Designing a minibinder against a bacterial RNA polymerase sigma subunit

The surface this binder covers is a largely helical face of a bacterial sigma subunit, where aromatic and other nonpolar side chains lie among charged ones. The starting binder has 64 residues and meets this face with its first two helices and the loop between them.

Target: MKEEQGNLNPDTWLKDHGDYLFRYALMRLRDKTAAEETVQETFLAALKGKDQFKGQASVRTWLVGILKHKIMDYFRKSSREFSFSELASLEDPSQDLFDQNGRWKAEPVPLRDDPEDVLEKKEFWKAFEACISSLPKRLAQIFALREFEGLRGEEICNLLGISSTNHLGVLMFRARAGLARCLETNWFGKKE

Starting binder: MSEKRIERYEKRMKELIELIKKVEEDDDDDGDPDILPPLKFALRMIEEAFPNDEDKEKFLKALE

Co-folded model of the target and the binder:
């Protein structure tokens, strides 16, 4: 295994990994400011602990490990600060993501400032990014924690302040249905 | 669902399968494993796209 220890120069970390870490954090947090903050905290933590990096994994894998912890800390803190107000809003806003004609109601949220050229030859990723960006923030977070992080239902409930795993099940179904409808429109049904 | 729509889904699903293979074979730093869950989610959408069992069977057979 090639060790990333030949590239333990922190001066290059931001350039080499900053964009990747930001995209990683944004996919899960669905909040630009939070993503920037957790990435900054990740680099600060990595600098403080770089002497403990053993080179068993790539520098990027190590940084992602730190970033994952920072992302979870953010959710734990945010859940305490918003639990009653955010839960009421999430439970009261439409649990119906589609209008009476079965069309997706949310508009796509723009990706950060380089949406198309970064996707390269992965047209699917472009469609997916647009679709998950168009979900209500809480639904996008739930989907990402379940599908990307593989968290158990109880863990997601605790992180996001969701009242029960039954309620999470309803929200997860809505997130999946919204994404499926969006992908149907923007990927499967798209004219060539 | 019309035959033309089924053919588009068939083509797109084959593209997804090929993308999954490419991502799983690519071990360099440019590879982003985060794309795998969305790709696999898209493959699982069959029940949403084909509520009719007859169309679903026809589609699945075309993917073979």
């Amino acid at each position: 295994m090639k060790e990333e220890q030949g590239n333990l120069n922190p001066d290059t970390w931001l350039k080499d990994h900053g964009d990747y870490l930001f995209r990683y954090a944004l996919m899960r947090l669905r909040d630009k400011t939070a993503a920037e903050e957790t990435v900054q905290e990740t680099f600060l933590a990595a600098l403080k602990g770089k002497d403990q990096f053993k080179g068993q994994a790539s520098v990027r894998t190590w940084l992602v490990g730190i970033l994952k912890h920072k992302i979870m800390d953010y959710f734990r803190k945010s859940s305490r600060e918003f639990s009653f107000s955010e839960l009421a809003s999430l439970e009261d806003p439409s649990q119906d993501l589609f209008d009476q004609n079965g069309r997706w109601k949310a508009e796509p949220v723009p990706l950060r400032d380089d949406p198309e050229d970064v996707l390269e030859k992965k047209e699917f990723w472009k469609a997916f990014e647009a679709c998950i960006s168009s979900l209500p923030k809480r639904l996008a977070q739930i989907f990402a924690l379940r599908e990307f992080e593989g968290l158990r239902g109880e863990e997601i409930c605790n992180l996001l302040g969701i009242s029960s795993t039954n309620h999470l099940g309803v929200l997860m179904f809505r997130a999946r249905a919204g994404l499926a409808r969006c992908l149907e429109t923007n990927w499967f049904g798209k004219k060539e | 669902m019309s035959e033309k729509r089924i053919e588009r889904y068939e083509k797109r699903m084959k593209e997804l399968i090929e993308l999954i293979k490419k991502v799983e074979e690519d071990d360099d730093d440019d590879g982003d494993p985060d794309i795998l869950p969305p790709l696999k989610f898209a493959l699982r959408m069959i029940e949403e796209a084909f509520p009719n069992d007859e169309d679903k069977e026809k589609f699945l057979k075309a993917l073979e």

All structures and effects on binding described here come from a structure prediction model, and none from a laboratory test.

At the outset, the binder's first helix lies along the target's Glu184, Trp187 and Phe188. Its loop passes the target's Tyr20, Tyr24 and Arg28, and its second helix covers the target's Phe124, Trp125, Phe128, Phe143 and Phe148. Each round makes several swaps in the best binder so far, called the parent, and is compared with it.

Round 1 tries Arg5→Ser + Tyr9→Asn + Asp34→Tyr, and predicted binding is far weaker. In the parent, Arg5 forms a salt bridge with the target's Glu184, Tyr9 hydrogen-bonds to that glutamate and leans on the target's Phe188, and Asp34 pairs with the target's Arg28. The variant cannot be placed reliably, but removing charged anchors from both helix and loop is a plausible cause.

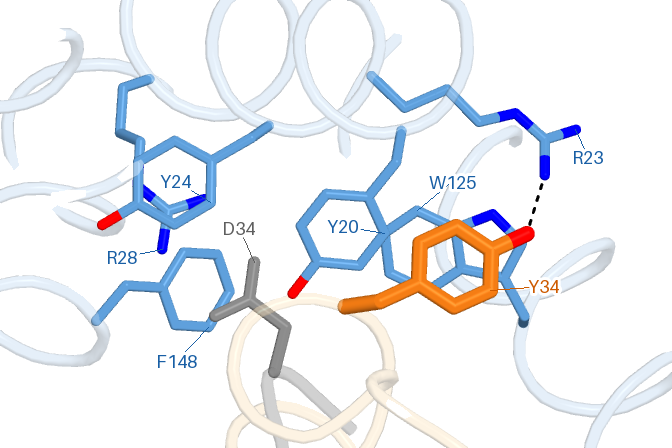
Asp34→Tyr near the target's Tyr24 and Arg28, with the old side chain gray, the new one orange and target residues blue. Here and below, any dashes link polar atoms that lie close in one sampled model; the text follows the consensus of the predictions, so the two can differ.

Round 2, Tyr9→Ala + Val23→Ile + Pro37→Ile, scores far below the parent. Alanine lacks the ring and hydroxyl that Tyr9 offers the target's Phe188 and Glu184. Pro37 sits against the target's Glu147 and Phe148, while Val23 has no lasting contact. No dependable complex emerges, so the cost cannot be divided among the swaps.

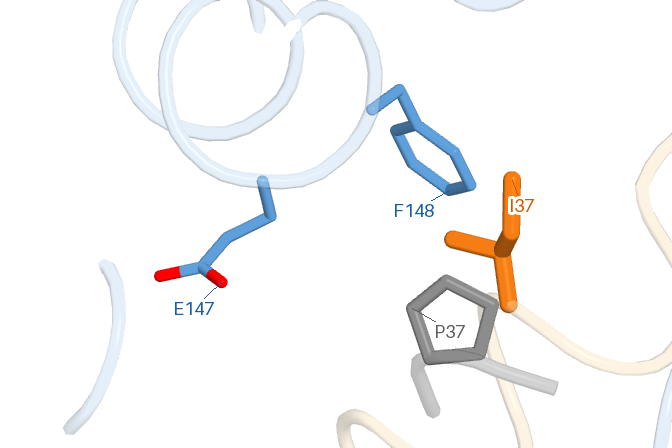
Pro37→Ile beside the target's Glu147 and Phe148.

With Ile35→Phe + Pro38→Ala + Ala49→Met in round 3, predicted binding is far stronger. The binder shifts, and Phe35 keeps the contact with the target's Trp125 while adding Lys122. Ala38 still nestles among the target's Phe124, Trp125 and Phe128, though it leaves Phe148. Met49 reaches the target's Glu184 and Phe188, where alanine made no regular contact. More nonpolar surface is probably buried at both ends of the second helix, though no swap can take sole credit. This design becomes the parent.

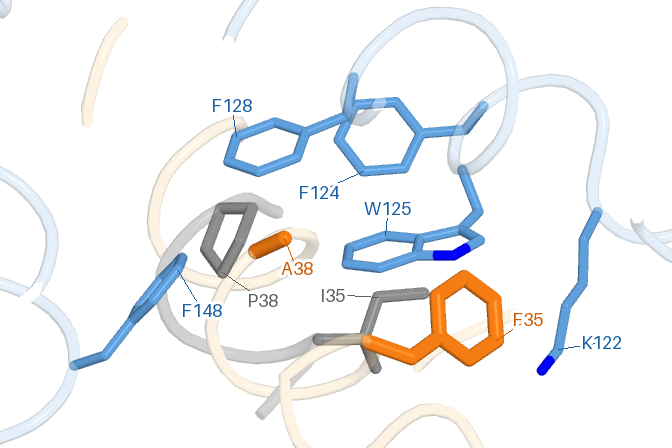
Pro38→Ala and Ile35→Phe among the target's Lys122, Phe124, Trp125 and Phe128.

Round 4 brings Tyr9→Lys + Lys11→Gly + Ala42→Asp and scores below the parent. Lys9 only grazes the target's Glu184 and misses Phe188, and Gly11 gives up a salt bridge to the target's Glu192. Asp42 puts a charge against the target's Phe124 and Leu183, nonpolar neighbours unlikely to compensate it for lost water. The binder moves, and its Arg5 salt bridge breaks too.

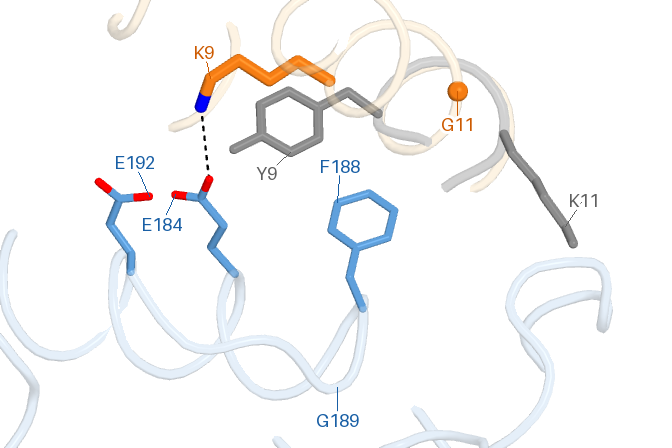
Tyr9→Lys and Lys11→Gly near the target's Glu184, Phe188 and Glu192.

For Arg12→Phe + Glu15→Val + Pro37→Tyr, in round 5, predicted binding is much weaker. Phe12 loses arginine's hydrogen bond to the backbone of the target's Trp187 and, with Val15, settles against the target's Leu119. Tyr37 gains a hydrogen bond to the target's Glu147, but the shift pulls the binder's Tyr9 off the target's Glu184 and Phe188. The new contacts apparently fail to repay the old ones.

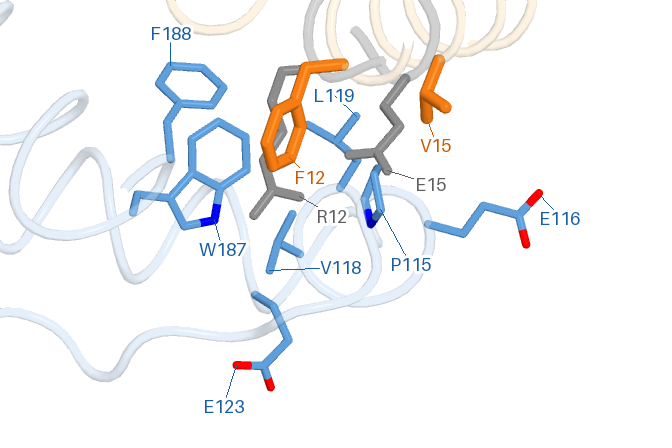
Arg12→Phe and Glu15→Val with the target's Leu119, Trp187 and Phe188.

Round 6, Gly31→Leu + Asp32→Asn, scores level with the parent, which is kept. Leu31 loses glycine's backbone hydrogen bond to the target's Arg23. Asn32 stays against the target's Trp125 but cannot form aspartate's salt bridges to Arg23, Arg112 and Lys122. These loop interactions may be worth little, as is common for charges exposed to water.

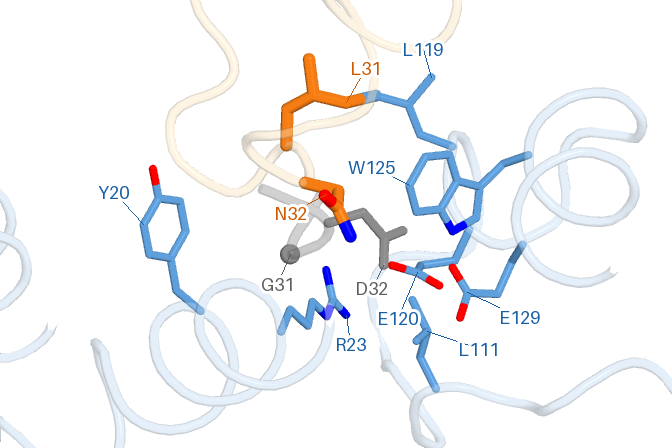
Asp32→Asn and Gly31→Leu near the target's Tyr20, Arg23 and Trp125.

Asp30→Glu + Asp32→Gly + Ala38→Phe, in round 7, scores far below the parent. The model finds no convincing placement. Asp30 makes only glancing contact in the parent, and round 6 tolerates losing the charge at 32. Suspicion therefore falls on Phe38, a large ring where alanine fits closely among the target's Phe124, Trp125 and Phe128, although glycine could also loosen the loop.

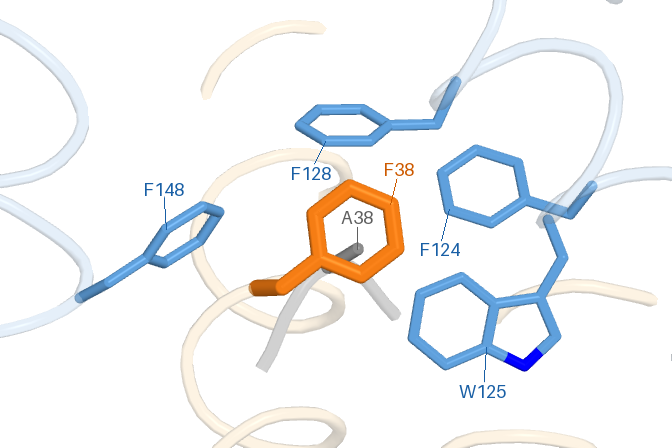
Ala38→Phe among the target's Phe124, Trp125, Phe128 and Phe148.

Round 8 tests Gly31→Tyr + Met45→Tyr, and predicted binding is essentially unchanged. Tyr31 trades the backbone bond to the target's Arg23 for contact with its Lys122. Tyr45 leaves the target's nonpolar Ala180, Leu183 and Phe188 to hydrogen-bond with Glu147 and Arg176. The exchanges seem to balance, and the parent stays.

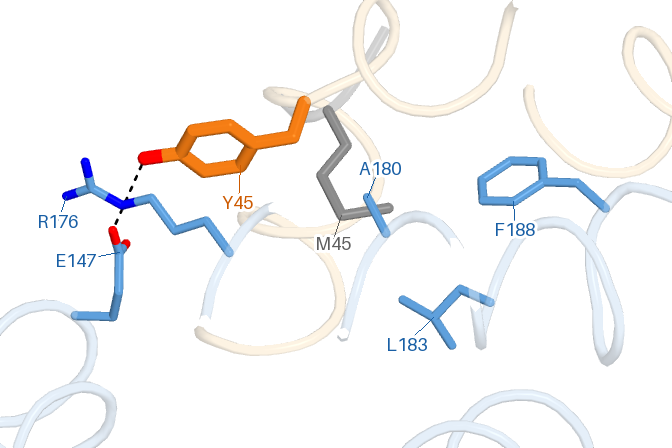
Met45→Tyr with the target's Glu147, Arg176, Ala180 and Phe188.

Lys22→Glu + Asp30→Pro, in round 9, also ties with the parent. Glu22 forms a salt bridge with the target's Lys122, where lysine had no regular partner, and Pro30 rests on the target's Tyr20. Meanwhile the binder's Arg8 loses its hydrogen bond to the backbone of the target's Gly189. The added contacts bring no net benefit, and neither swap is kept.

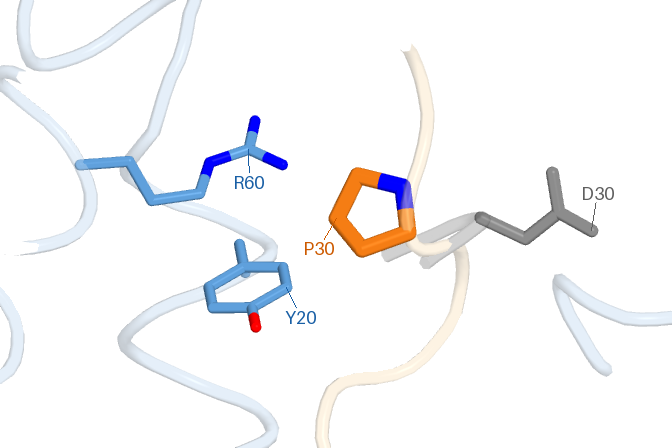
Asp30→Pro near the target's Tyr20 and Arg60, with the old binder laid onto the new pose.

In round 10, Leu39→Asn + Ala42→Ser + Glu48→Ser makes predicted binding far weaker. The parent's Leu39 and Ala42 both cover the target's Phe124, Ala42 also meets the target's Phe188, and Glu48 pairs with the target's Arg176. The variant has no trustworthy pose to inspect, but polar groups are likely poor partners for those rings, and serine cannot keep the salt bridge.

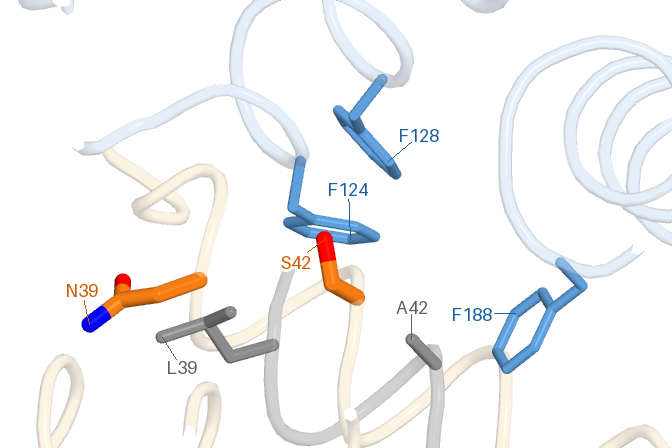
Ala42→Ser and Leu39→Asn near the target's Phe124 and Phe188, with the variant laid onto the earlier design's pose.

Round 11, Arg12→Glu + Met49→Leu, scores below the parent. Glu12 still touches the target's Phe188 but loses Trp187, whose backbone it cannot offer arginine's hydrogen-bond donors. The shorter Leu49 no longer holds against the target's Glu184 and Phe188. Both swaps withdraw from the same patch, so either could be responsible.

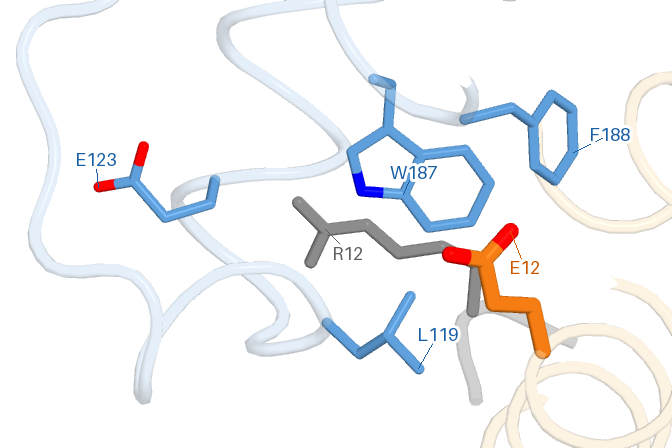
Arg12→Glu near the target's Glu123, Trp187 and Phe188.

Round 12 makes Pro37→Ala + Met45→Ala, with no real change in predicted binding. Ala37 touches the target's Phe148 as proline does. Ala45 keeps only the target's Ala180, but the binder's Phe41 picks up the vacated Leu183. The parent stays, and its long methionine at 45 appears dispensable.

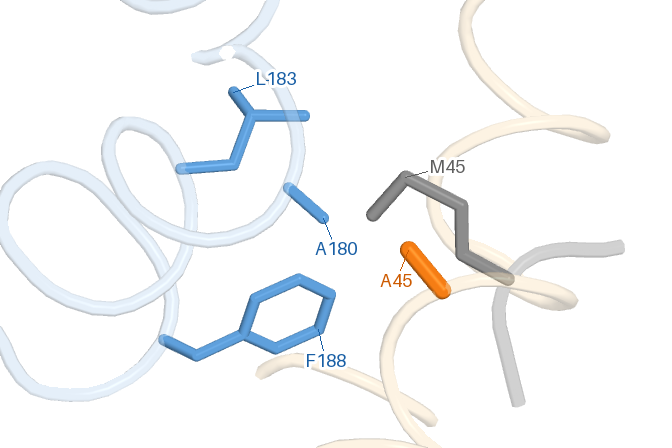
Met45→Ala beside the target's Ala180, Leu183 and Phe188.

Tyr9→Asn + Pro33→Leu + Phe41→Asn, in round 13, scores far below the parent. In the parent, Pro33 lies against the target's Tyr20, Arg23 and Tyr24, and Phe41 sits among the target's Phe143, Glu147, Arg176 and Leu179. The variant's position is too uncertain to read, but small polar asparagines would hardly replace the broad rings of Tyr9 and Phe41.

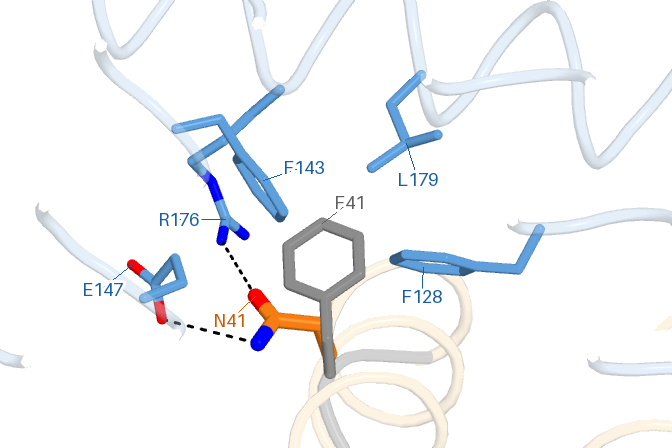
Phe41→Asn among the target's Phe143, Glu147, Arg176 and Leu179.

Round 14 tries Arg12→Lys + Ile46→Gly, and predicted binding is stronger. Lys12 stays against the target's Trp187 and Phe188, still makes a hydrogen bond with Trp187, and adds a salt bridge to the target's Glu123. Gly46 just brushes the target's Phe188, and the contacts do not show what removing isoleucine contributes. The new charge pair may help, but it is not tested alone. Both swaps pass into the new parent.

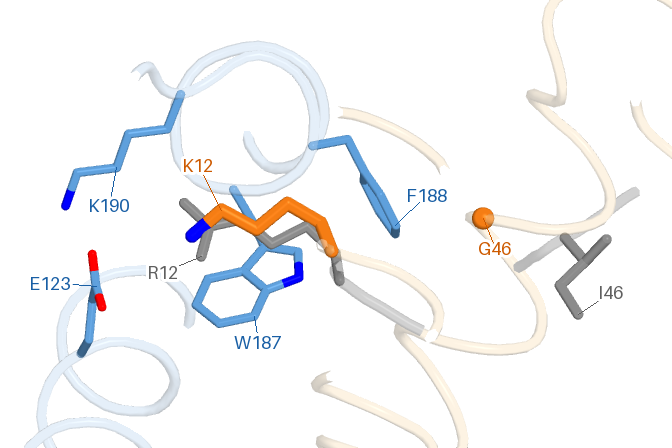
Arg12→Lys and Ile46→Gly near the target's Glu123, Trp187 and Phe188.

With Lys12→Phe + Ala38→Lys + Arg44→Asn, round 15 scores far below that parent. Phe12 again abandons the target's Trp187 and meets its Leu119. Lys38 reaches the target's Glu129 but leaves Phe124, and Asn44 loses the salt bridge to the target's Glu147. The binder shifts, drawing its Met13 and Leu16 away from aromatic partners. As in round 7, a large residue at 38 may be too much for the space.

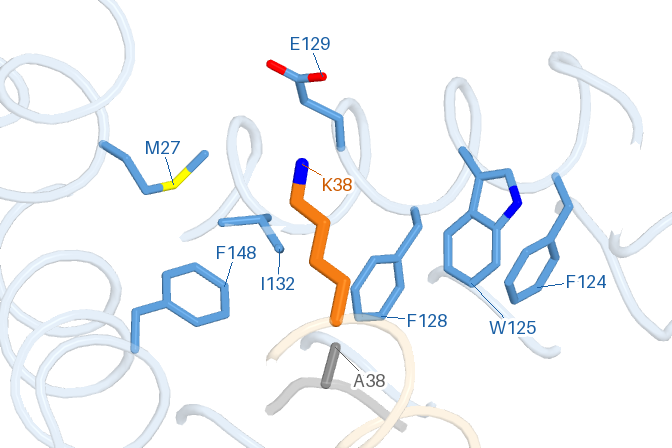
Ala38→Lys among the target's Phe124, Trp125, Phe128 and Glu129.

Round 16, Glu15→Ile + Glu18→Lys + Met45→Val, scores above the parent and is kept. Ile15 removes a negative charge near the target's Glu192 and lies against its Glu120 and Trp187. Position 18, previously without a partner, now forms salt bridges with the target's Asp117 and Glu120. Val45 touches the target's Phe188 as well as Ala180. Together they probably match the first helix better to its acidic surroundings while preserving nonpolar contact.

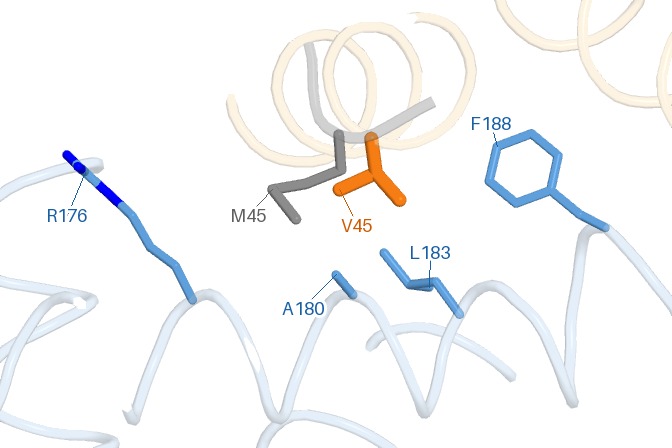
Met45→Val beside the target's Arg176, Ala180, Leu183 and Phe188.

The round 16 design is the best overall, with a confidently modelled interface and far stronger predicted binding than the start. It carries the swaps from rounds 3, 14 and 16.

Final binder: MSEKRIERYEKKMKILIKLIKKVEEDDDDDGDPDFLPALKFALRVGEEMFPNDEDKEKFLKALE

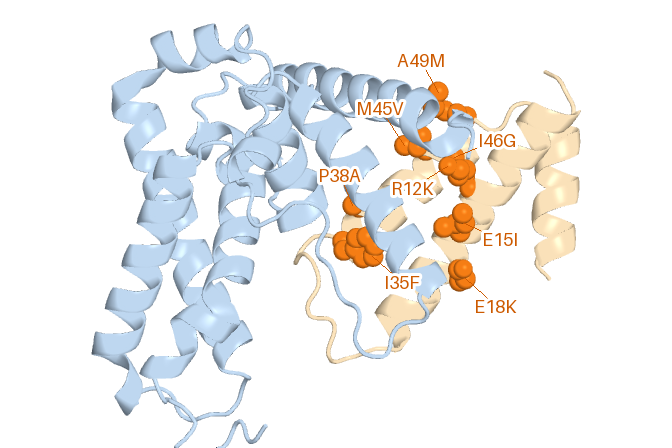
The whole final complex, with the target pale blue, the binder pale orange and the side chains that differ from the start as orange spheres.

The predictions favor a binder that covers the target's aromatic rings with nonpolar side chains of the right size, though swaps made in groups leave each position's share an inference. On the second helix, that means Phe35 against the target's Trp125, a small Ala38 among its Phe124, Trp125 and Phe128, Leu39 and Ala42 over its Phe124, Phe41 by its Phe143 and Leu179, and Met49 reaching its Glu184. On the first helix, Tyr9, Met13, Ile15 and Leu16 cover the target's Trp187 and Phe188, with a lysine or arginine at 12 for the Trp187 backbone. Around this core, the favored design sets Arg5, Lys18 and Arg44 against the target's Glu184, Asp117, Glu120 and Glu147. Binder positions 30 to 32 and 45 appear more forgiving. The predictions argue against bulk at 38, polar or charged groups at 39, 41 and 42, losing the ring at 9, and an aromatic or acidic residue at 12.